# Substitutions in a nanobody against a Clostridium DUF4280 protein

The target is a DUF4280 domain-containing protein from Clostridium.

Target sequence: MSSDVSYVARGAKMQCSKGSNKELKINLPASHGAYAQGKALMVETDNVVEANITSFGLCEGEKCCPIILGKWTKCEYDTLINGVPALTTDSELICAKGGRITFVTDGQNE

Starting nanobody, numbered sequentially along the chain: QVQLVESGGGLVQAGGSLRLSCAASGSILSFNSQGWYRQAPGKERELVAAIPSGGRTRYADSVKGRFTISRDNAKNTVYLQMNSLKPEDTAVYYCNFGKKLDDGGYLRIRRYWGKGTPVTVSS

This is the structural model for those sequences.
């Protein structure tokens, strides 16, 4: 069986399984130097609160303040940008409050 | 179009070893990466080991020093040698090949998966 995933670019929309904002754009203050469709590509270590990830609105009725556990998973490990694996639309991040952060767009065609 | 068939799984006691094989129906060289993933019941599929075409092998922290990924390009086969097995290694193990696609600058990866081979490590 097969499936296609896309590389994730700056501005891709994320959602959190416990968050009310299902369209949070991932931010990248400084490009890593790799691009698709003119958009800077994201990497496994782009997991920093306020730099890459801000707030998913409300988390279980309270203001979402994500606490990120580790790096993005399910990256493309064969594609290294400055030695770091690139993010894909399958990549996931876990918040300490139990939320699973996933992508709803890839940012390449936005 | 490529088919991936895993073999070598089974029941083994803790501390034992297994060698998984993943046979591809076509040339392994037409792909950019090969790897092994696993999925325990009720858990997400996770990376175990990967061999990228242009980089060094990568292992999950939980298996470093115990598992070794390798490949035989002439036989179109990828292997996972699993030593010092623990009950926590119990899962269905999946072979994965990846191919990079560039459609007019729109960058994607096509991932191919085997059907999986179950591994049970008893205490």
């Amino acid at each position: 069986m097969s499936s296609d995933v896309s590389y994730v670019a700056r501005g891709a929309k994320m959602q959190c399984s416990k968050g009310s904002n299902k369209e949070l754009k991932i931010n990248l203050p400084a490009s890593h130097g790799a691009y698709a469709q003119g958009k800077a590509l994201m990497v496994e270590t782009d997991n920093v609160v306020e730099a890459n990830i801000t707030s998913f609105g409300l988390c279980e009725g309270e203001k979402c303040c994500p606490i990120i556990l580790g790096k993005w998973t399910k990256c493309e490990y064969d594609t290294l940008i400055n030695g770091v694996p690139a993010l894909t639309t399958d990549s996931e991040l876990i918040c300490a409050k139990g939320g699973r952060i996933t992508f709803v767009t890839d940012g390449q065609n936005e | 179009q490529v088919q991936l068939v895993e073999s070598g799984g089974g029941l083994v006691q803790a501390g034992g070893s297994l060698r998984l094989s993943c046979a591809a129906s076509g040339s392994i060289l037409s792909f950019n990466s090969q790897g092994w993933y696993r999925q325990a019941p009720g858990k997400e599929r996770e990376l175990v080991a990967a061999i990228p075409s242009g980089g060094r092998t990568r292992y999950a922290d939980s298996v470093k020093g115990r598992f070794t990924i390798s490949r035989d390009n002439a036989k179109n086969t990828v292997y996972l040698q699993m030593n010092s097995l623990k009950p926590e290694d119990t899962a269905v193990y999946y072979c994965n090949f990846g191919k990079k696609l560039d459609d007019g600058g729109y960058l994607r990866i096509r991932r191919y998966w085997g059907k999986g081979t179950p591994v049970t490590v008893s205490s």

All structures and binding outcomes here are computed predictions, and none has been tested by experiment.

## 1. Mutant N32D + R58L

The binder's N32, in CDR1, only grazes target D78. Its R58, in CDR2, forms a salt bridge with target E44 and rests against target Y77. Predicted binding after N32D + R58L is stronger, and this mutant becomes the baseline.

D32 remains marginal, while L58 gives up the salt bridge and stays against Y77. Binder S33 and A50 now also meet that ring, and binder S53 adds a hydrogen bond to target D78. Leucine may be a better nonpolar neighbor for the tyrosine, but neither substitution is tested alone.

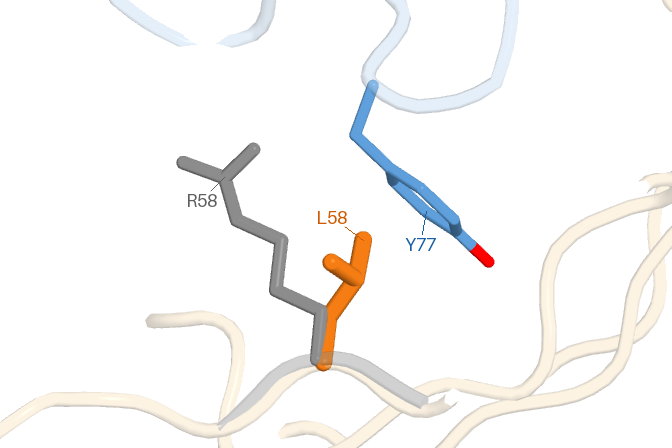
R58L beside target Y77, with the old binder laid onto the new pose, the old side chain in gray, the new one in orange and the target in blue. These views use one predicted model apiece and draw its polar contacts as dashes; the text follows the consensus of the predictions, so the two can differ.

## 2. Mutant R108K

In CDR3, R108 makes a salt bridge with target D4 and lies against target S6. Placed in the baseline, R108K shifts predicted binding unfavorably and is not kept.

Lysine still pairs with D4 but loses S6. Other contacts also disappear, including those of binder S33 with target Y77 and binder R111 with target D90. Since the charge is conserved, the cost may lie in these scattered losses.

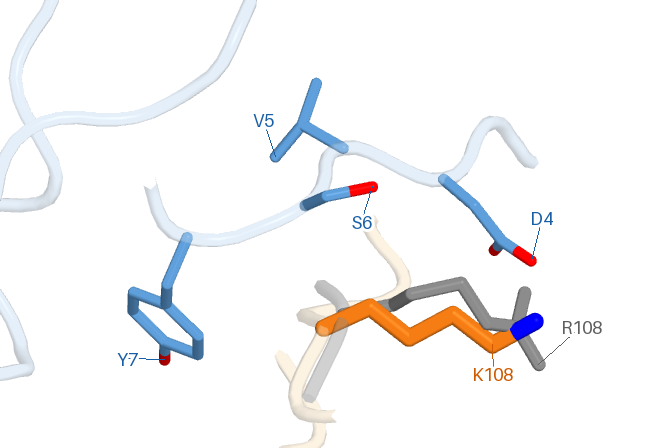
R108K with target D4, V5, S6 and Y7.

## 3. Mutant P52Y

Consider P52Y, which replaces a CDR2 proline lying against target D78. It is predicted to help binding and joins the baseline.

Tyrosine keeps the contact with D78. Binder R56 gains a hydrogen bond to the backbone of target Y77, and binder G105 pairs backbone to backbone with target Q37, although binder S33 and L47 lose packing contacts. The benefit may come from a resettling of the loops, since position 52 itself finds no new partner.

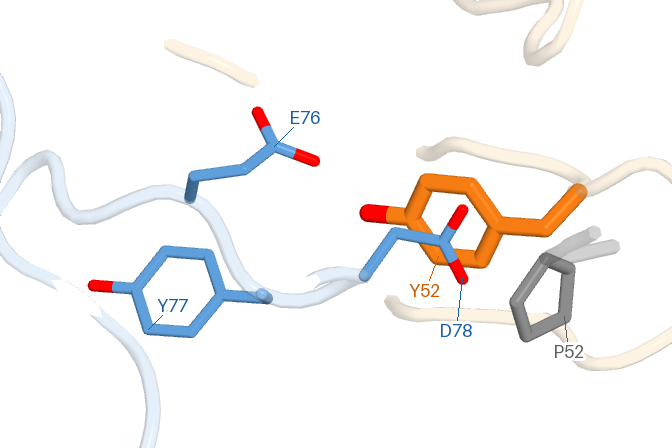
P52Y with target E76, Y77 and D78.

## 4. Mutant K100Y + G105Q

Both positions lie in CDR3. K100 rests on target D78, forms a salt bridge with it, and hydrogen bonds to its backbone and to target T79. G105 bonds to the backbone of target Q37. Predicted affinity following K100Y + G105Q turns out far lower, so the baseline stands.

The mutant cannot be placed reliably on the target. Tyrosine removes a positive charge facing an aspartate, and glutamine restricts the backbone more than glycine does. Either or both could be responsible.

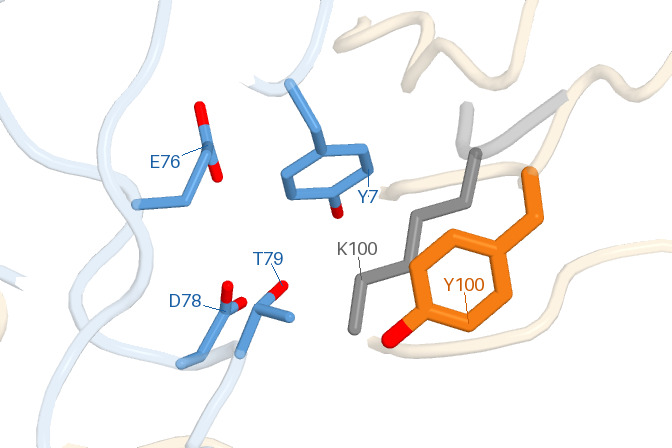
K100Y with target Y7, E76, D78 and T79.

## 5. Mutant R108K + R111H

R108 contacts target D4 and S6. Further along CDR3, R111 pairs with the backbone of target S3 and forms a salt bridge with target E76. When R108K + R111H is modeled, the complex is stabilized, and both substitutions enter the baseline.

K108 lies against D4 and retains the charge pair. H111 keeps the backbone bond but loses the bridge to E76, so the contacts do not explain the gain. R108K alone was unfavorable, which hints at a benefit from histidine, but that comparison preceded P52Y and the credit stays with the pair.

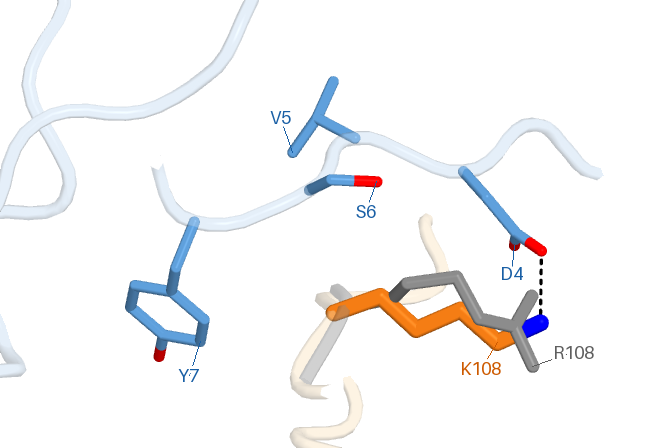
R108K with target D4, V5, S6 and Y7.

## 6. Mutant K100R + D103E

K100 engages target D78 and T79, whereas D103, also in CDR3, has no lasting contact with the target. Computed binding after K100R + D103E is about the same, and the baseline is retained.

R100 preserves only the salt bridge with D78, and E103 finds no steady partner. This suggests that positive charge is a major part of what position 100 supplies.

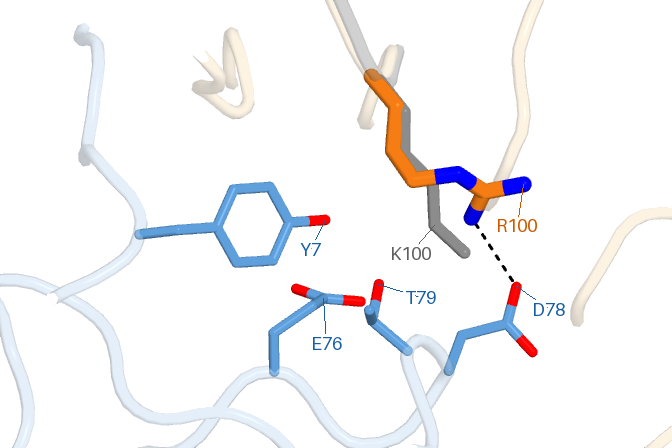
K100R with target Y7, E76, D78 and T79.

## 7. Mutant Y112S

Y112, at the end of CDR3, leans on target S2. Introducing Y112S leaves predicted binding roughly where it was, and the substitution is not adopted.

The small serine merely brushes target M1 and S2. The aromatic ring therefore seems to contribute little at this end of the interface.

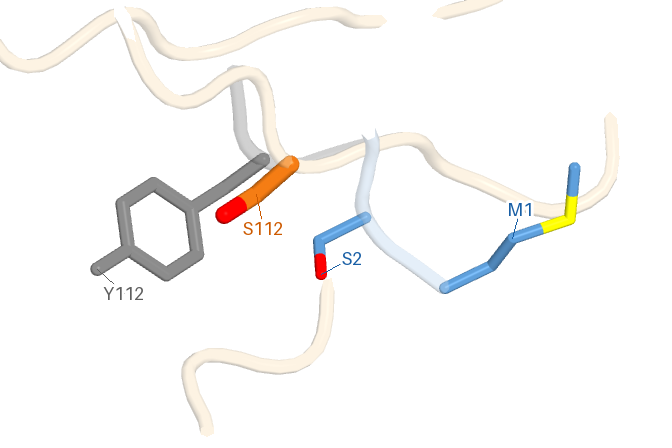
Y112S with target M1 and S2.

## 8. Mutant L58D + Y112P

Now take L58D + Y112P, which replaces the CDR2 leucine against target Y77 and the CDR3 tyrosine against target S2. The pair is predicted to hurt binding severely and is discarded.

No dependable model of the complex emerges. Aspartate would put a charge where leucine covered an aromatic ring. Proline could distort the chain between binder H111 and W113, which both bond to the target's backbone. Because serine is tolerated at 112, loss of that tyrosine's ring alone is an unlikely cause.

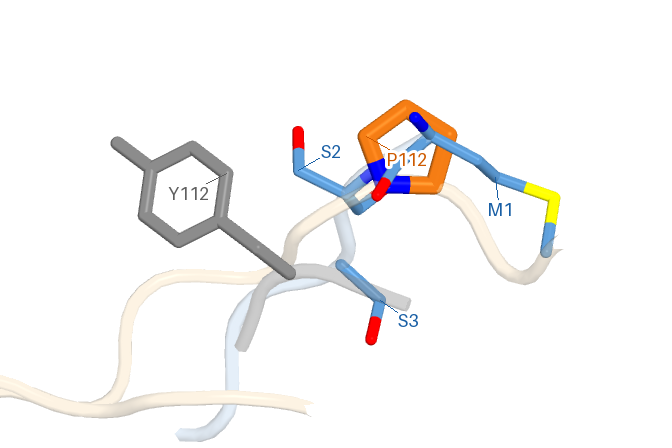
Y112P laid onto the earlier design's pose, with target M1, S2 and S3.

## 9. Mutant Y52F + L107P

Y52 in CDR2 touches target D78. L107 in CDR3 nestles against target Y7 and A36, while its backbone hydrogen bonds to target Y7 and Q108. Predicted affinity following Y52F + L107P turns out lower, and neither substitution is kept.

F52 contacts both Y77 and D78 of the target. P107 retains the packing but loses the backbone bonds, and binder Y106 loses its hydrogen bond to target S6. Proline lacks an amide hydrogen to donate, making it the likelier cause, although Y52F may contribute.

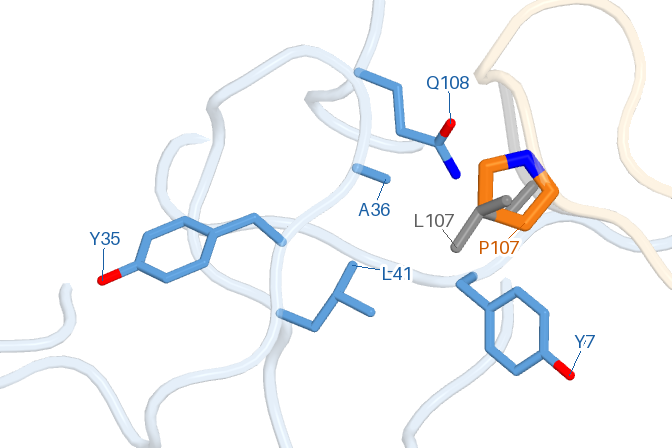
L107P with target Y7, Y35, A36, L41 and Q108.

## 10. Mutant D103R + G104L

In CDR3, D103 has no steady partner and G104 only skims target Q37. When D103R + G104L is modeled, the stability of the complex is essentially unaffected, so the baseline stays.

R103 makes a glancing contact with Q37, and L104 hydrogen bonds to it through the binder's backbone. Tolerance of both a charge reversal and added bulk suggests that these side chains lie largely outside the interface.

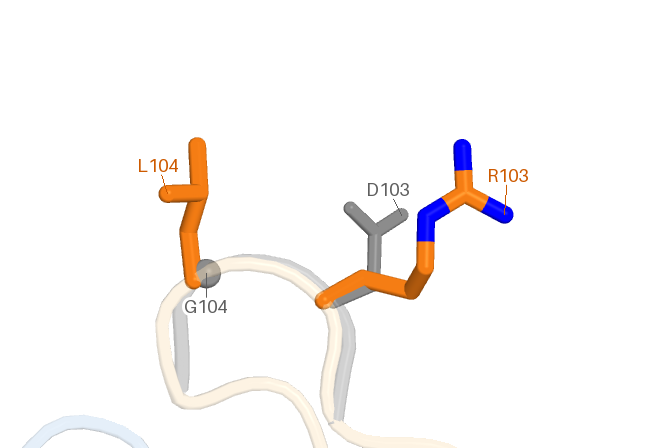
D103R + G104L, with no target residue near enough to be drawn.

## 11. Mutant L107D

This substitution replaces the CDR3 leucine that sits against target Y7 and A36. Predicted binding after L107D is far weaker, and leucine remains.

The mutant has no trustworthy bound structure. Aspartate can still make backbone hydrogen bonds, so the probable difficulty is its side chain: a carboxylate is costly to strip of water beside nonpolar groups.

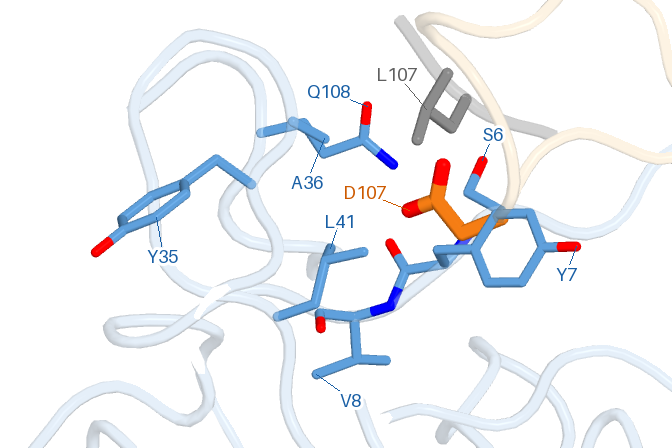
L107D laid onto the earlier design's pose, with target S6, Y7, V8, Y35, A36, L41 and Q108.

## 12. Mutant L107P + I109L

L107 pairs with the backbone of target Y7. Nearby in CDR3, I109 pairs with that of target V5 and fits against target V5, Y7 and E76. Placed in the baseline, L107P + I109L shifts predicted binding very unfavorably and is dropped.

The binding geometry is too uncertain to yield contacts. Proline presumably interrupts backbone pairing, as in mutant 9. Losing the β-branched isoleucine, which favors an extended chain, may deepen the damage, but its effect is not isolated.

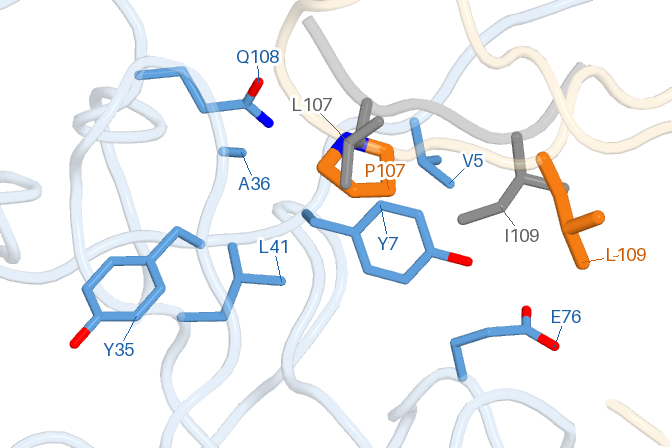
L107P + I109L laid onto the earlier design's pose, with target residues including V5, Y7, A36 and E76.

## 13. Mutant L107W

Consider L107W, another replacement for the leucine beside target Y7 and A36. It makes little difference to predicted binding, and the baseline keeps leucine.

Tryptophan preserves that packing and the backbone bonds to target Y7 and Q108, and it also reaches target L41. The site appears to have room for a larger hydrophobic group without rewarding the extra size.

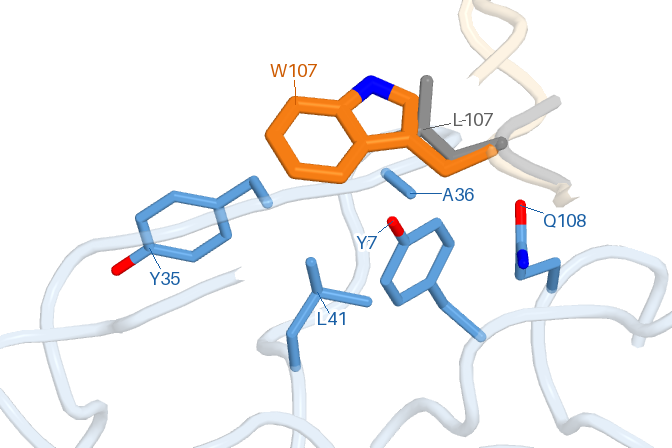
L107W with target Y7, Y35, A36, L41 and Q108.

## 14. Mutant K100D

K100 is the CDR3 lysine that pairs with target D78 and hydrogen bonds to target T79. Computed affinity following K100D turns out lower, and the substitution is set aside.

Aspartate loses these contacts and instead hydrogen bonds to target Y7. The likely cost is the missing charge pair with D78, for which the new bond seems a poor exchange.

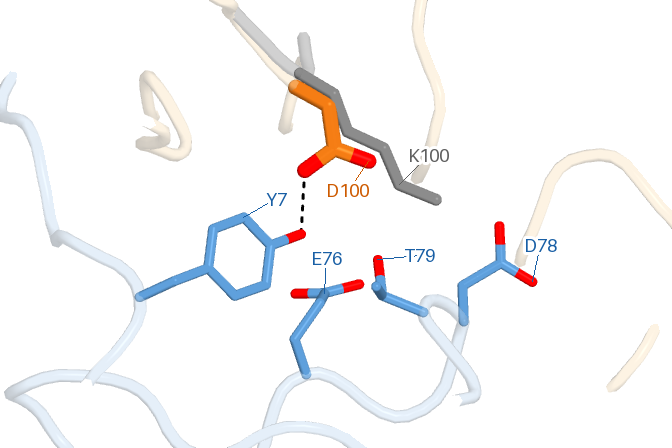
K100D with target Y7, E76, D78 and T79.

## 15. Mutant Y106F

Binder Y106, in CDR3, lies against target S6, D106, Q108 and N109 and hydrogen bonds to S6 and D106. When Y106F is modeled, the complex is about as stable as before, and tyrosine is retained.

Phenylalanine loses those hydrogen bonds and rests on target Q37, Q108 and N109. The backbones of binder G104 and G105 gain bonds to Q37. Either the hydroxyl contributes little or these new contacts offset its removal.

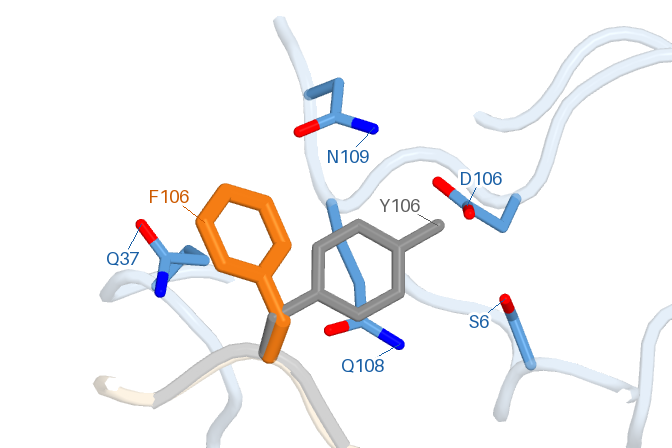
Y106F with target S6, Q37, D106, Q108 and N109.

## 16. Mutant K100L

Here leucine replaces the CDR3 lysine that holds target D78 and T79. Predicted binding after K100L is far weaker, so lysine stays.

Leucine touches only target Y7, and nonpolar packing apparently cannot replace the lost polar network. The penalty exceeds that of aspartate, so charge repulsion cannot be the whole explanation at this position. Aspartate's hydrogen bond may soften its loss.

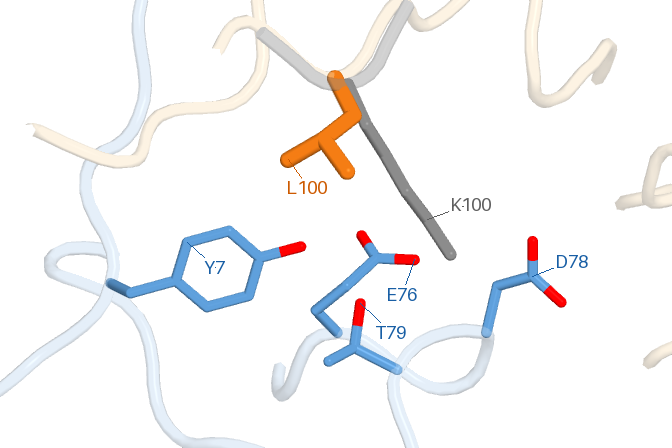
K100L with target Y7, E76, D78 and T79.

## 17. Mutant R110G

R110, in CDR3, lies along target S2 and D4 and forms a salt bridge with D4. Introducing R110G shifts predicted binding unfavorably, and the baseline is unchanged.

Glycine makes only faint contact with target S3 and D4. The lost charge pair and packing probably account for the decline, and added flexibility may also loosen this extended segment.

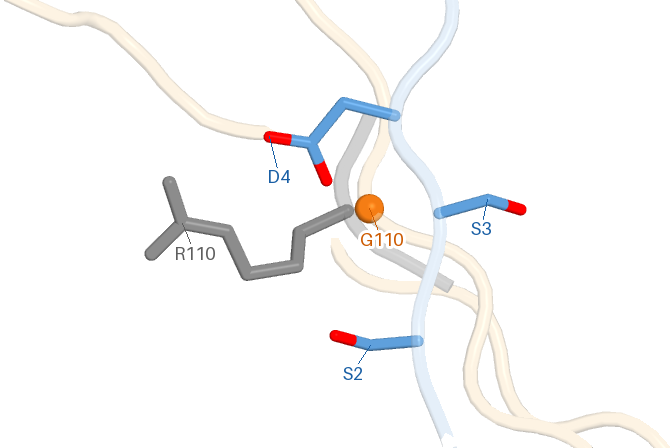
R110G with target S2, S3 and D4.

## The final design and what the target favors

The best design is mutant 5, which carries N32D + P52Y + R58L + R108K + R111H. It is predicted to bind far better than the starting nanobody, and its interface is modeled with confidence.

Final sequence: QVQLVESGGGLVQAGGSLRLSCAASGSILSFDSQGWYRQAPGKERELVAAIYSGGRTLYADSVKGRFTISRDNAKNTVYLQMNSLKPEDTAVYYCNFGKKLDDGGYLKIRHYWGKGTPVTVSS

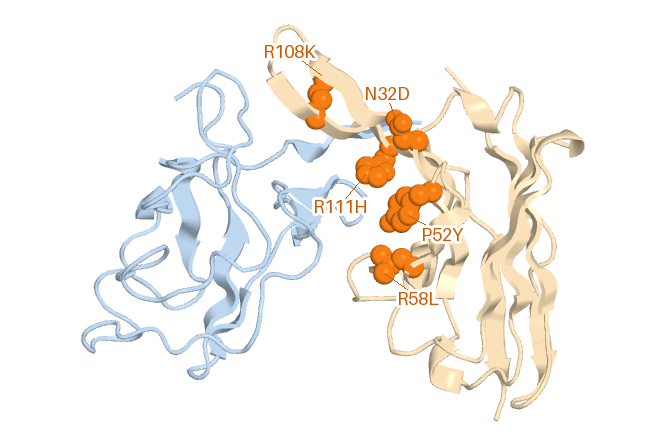
The whole final complex, with the target in pale blue, the binder in pale orange and the side chains that differ from the start as orange spheres.

The predictions favor a binder that runs alongside the target's N-terminal segment, with the backbones of binder L107, I109, H111 and W113 bonded to target Y7, V5, S3 and M1, respectively. Position 107 suits a hydrophobic residue that preserves this pairing, either leucine or tryptophan, and isoleucine is the safer choice at 109. Positive side chains are favored at binder position 100, facing target D78, and at 110, facing target D4. In CDR2, tyrosine is preferred to proline at 52, beside target D78. Binder L58, against target Y77, is supported only together with D32, and binder K108 only together with H111.

Binder positions 103 and 104 appear permissive, 106 accepts phenylalanine, and 112 accepts serine. The predictions argue against an acidic or nonpolar residue at 100, aspartate at 107 and glycine at 110. On the less direct evidence of paired substitutions, they also discourage proline at 107 or 112, aspartate at 58 and glutamine at 105.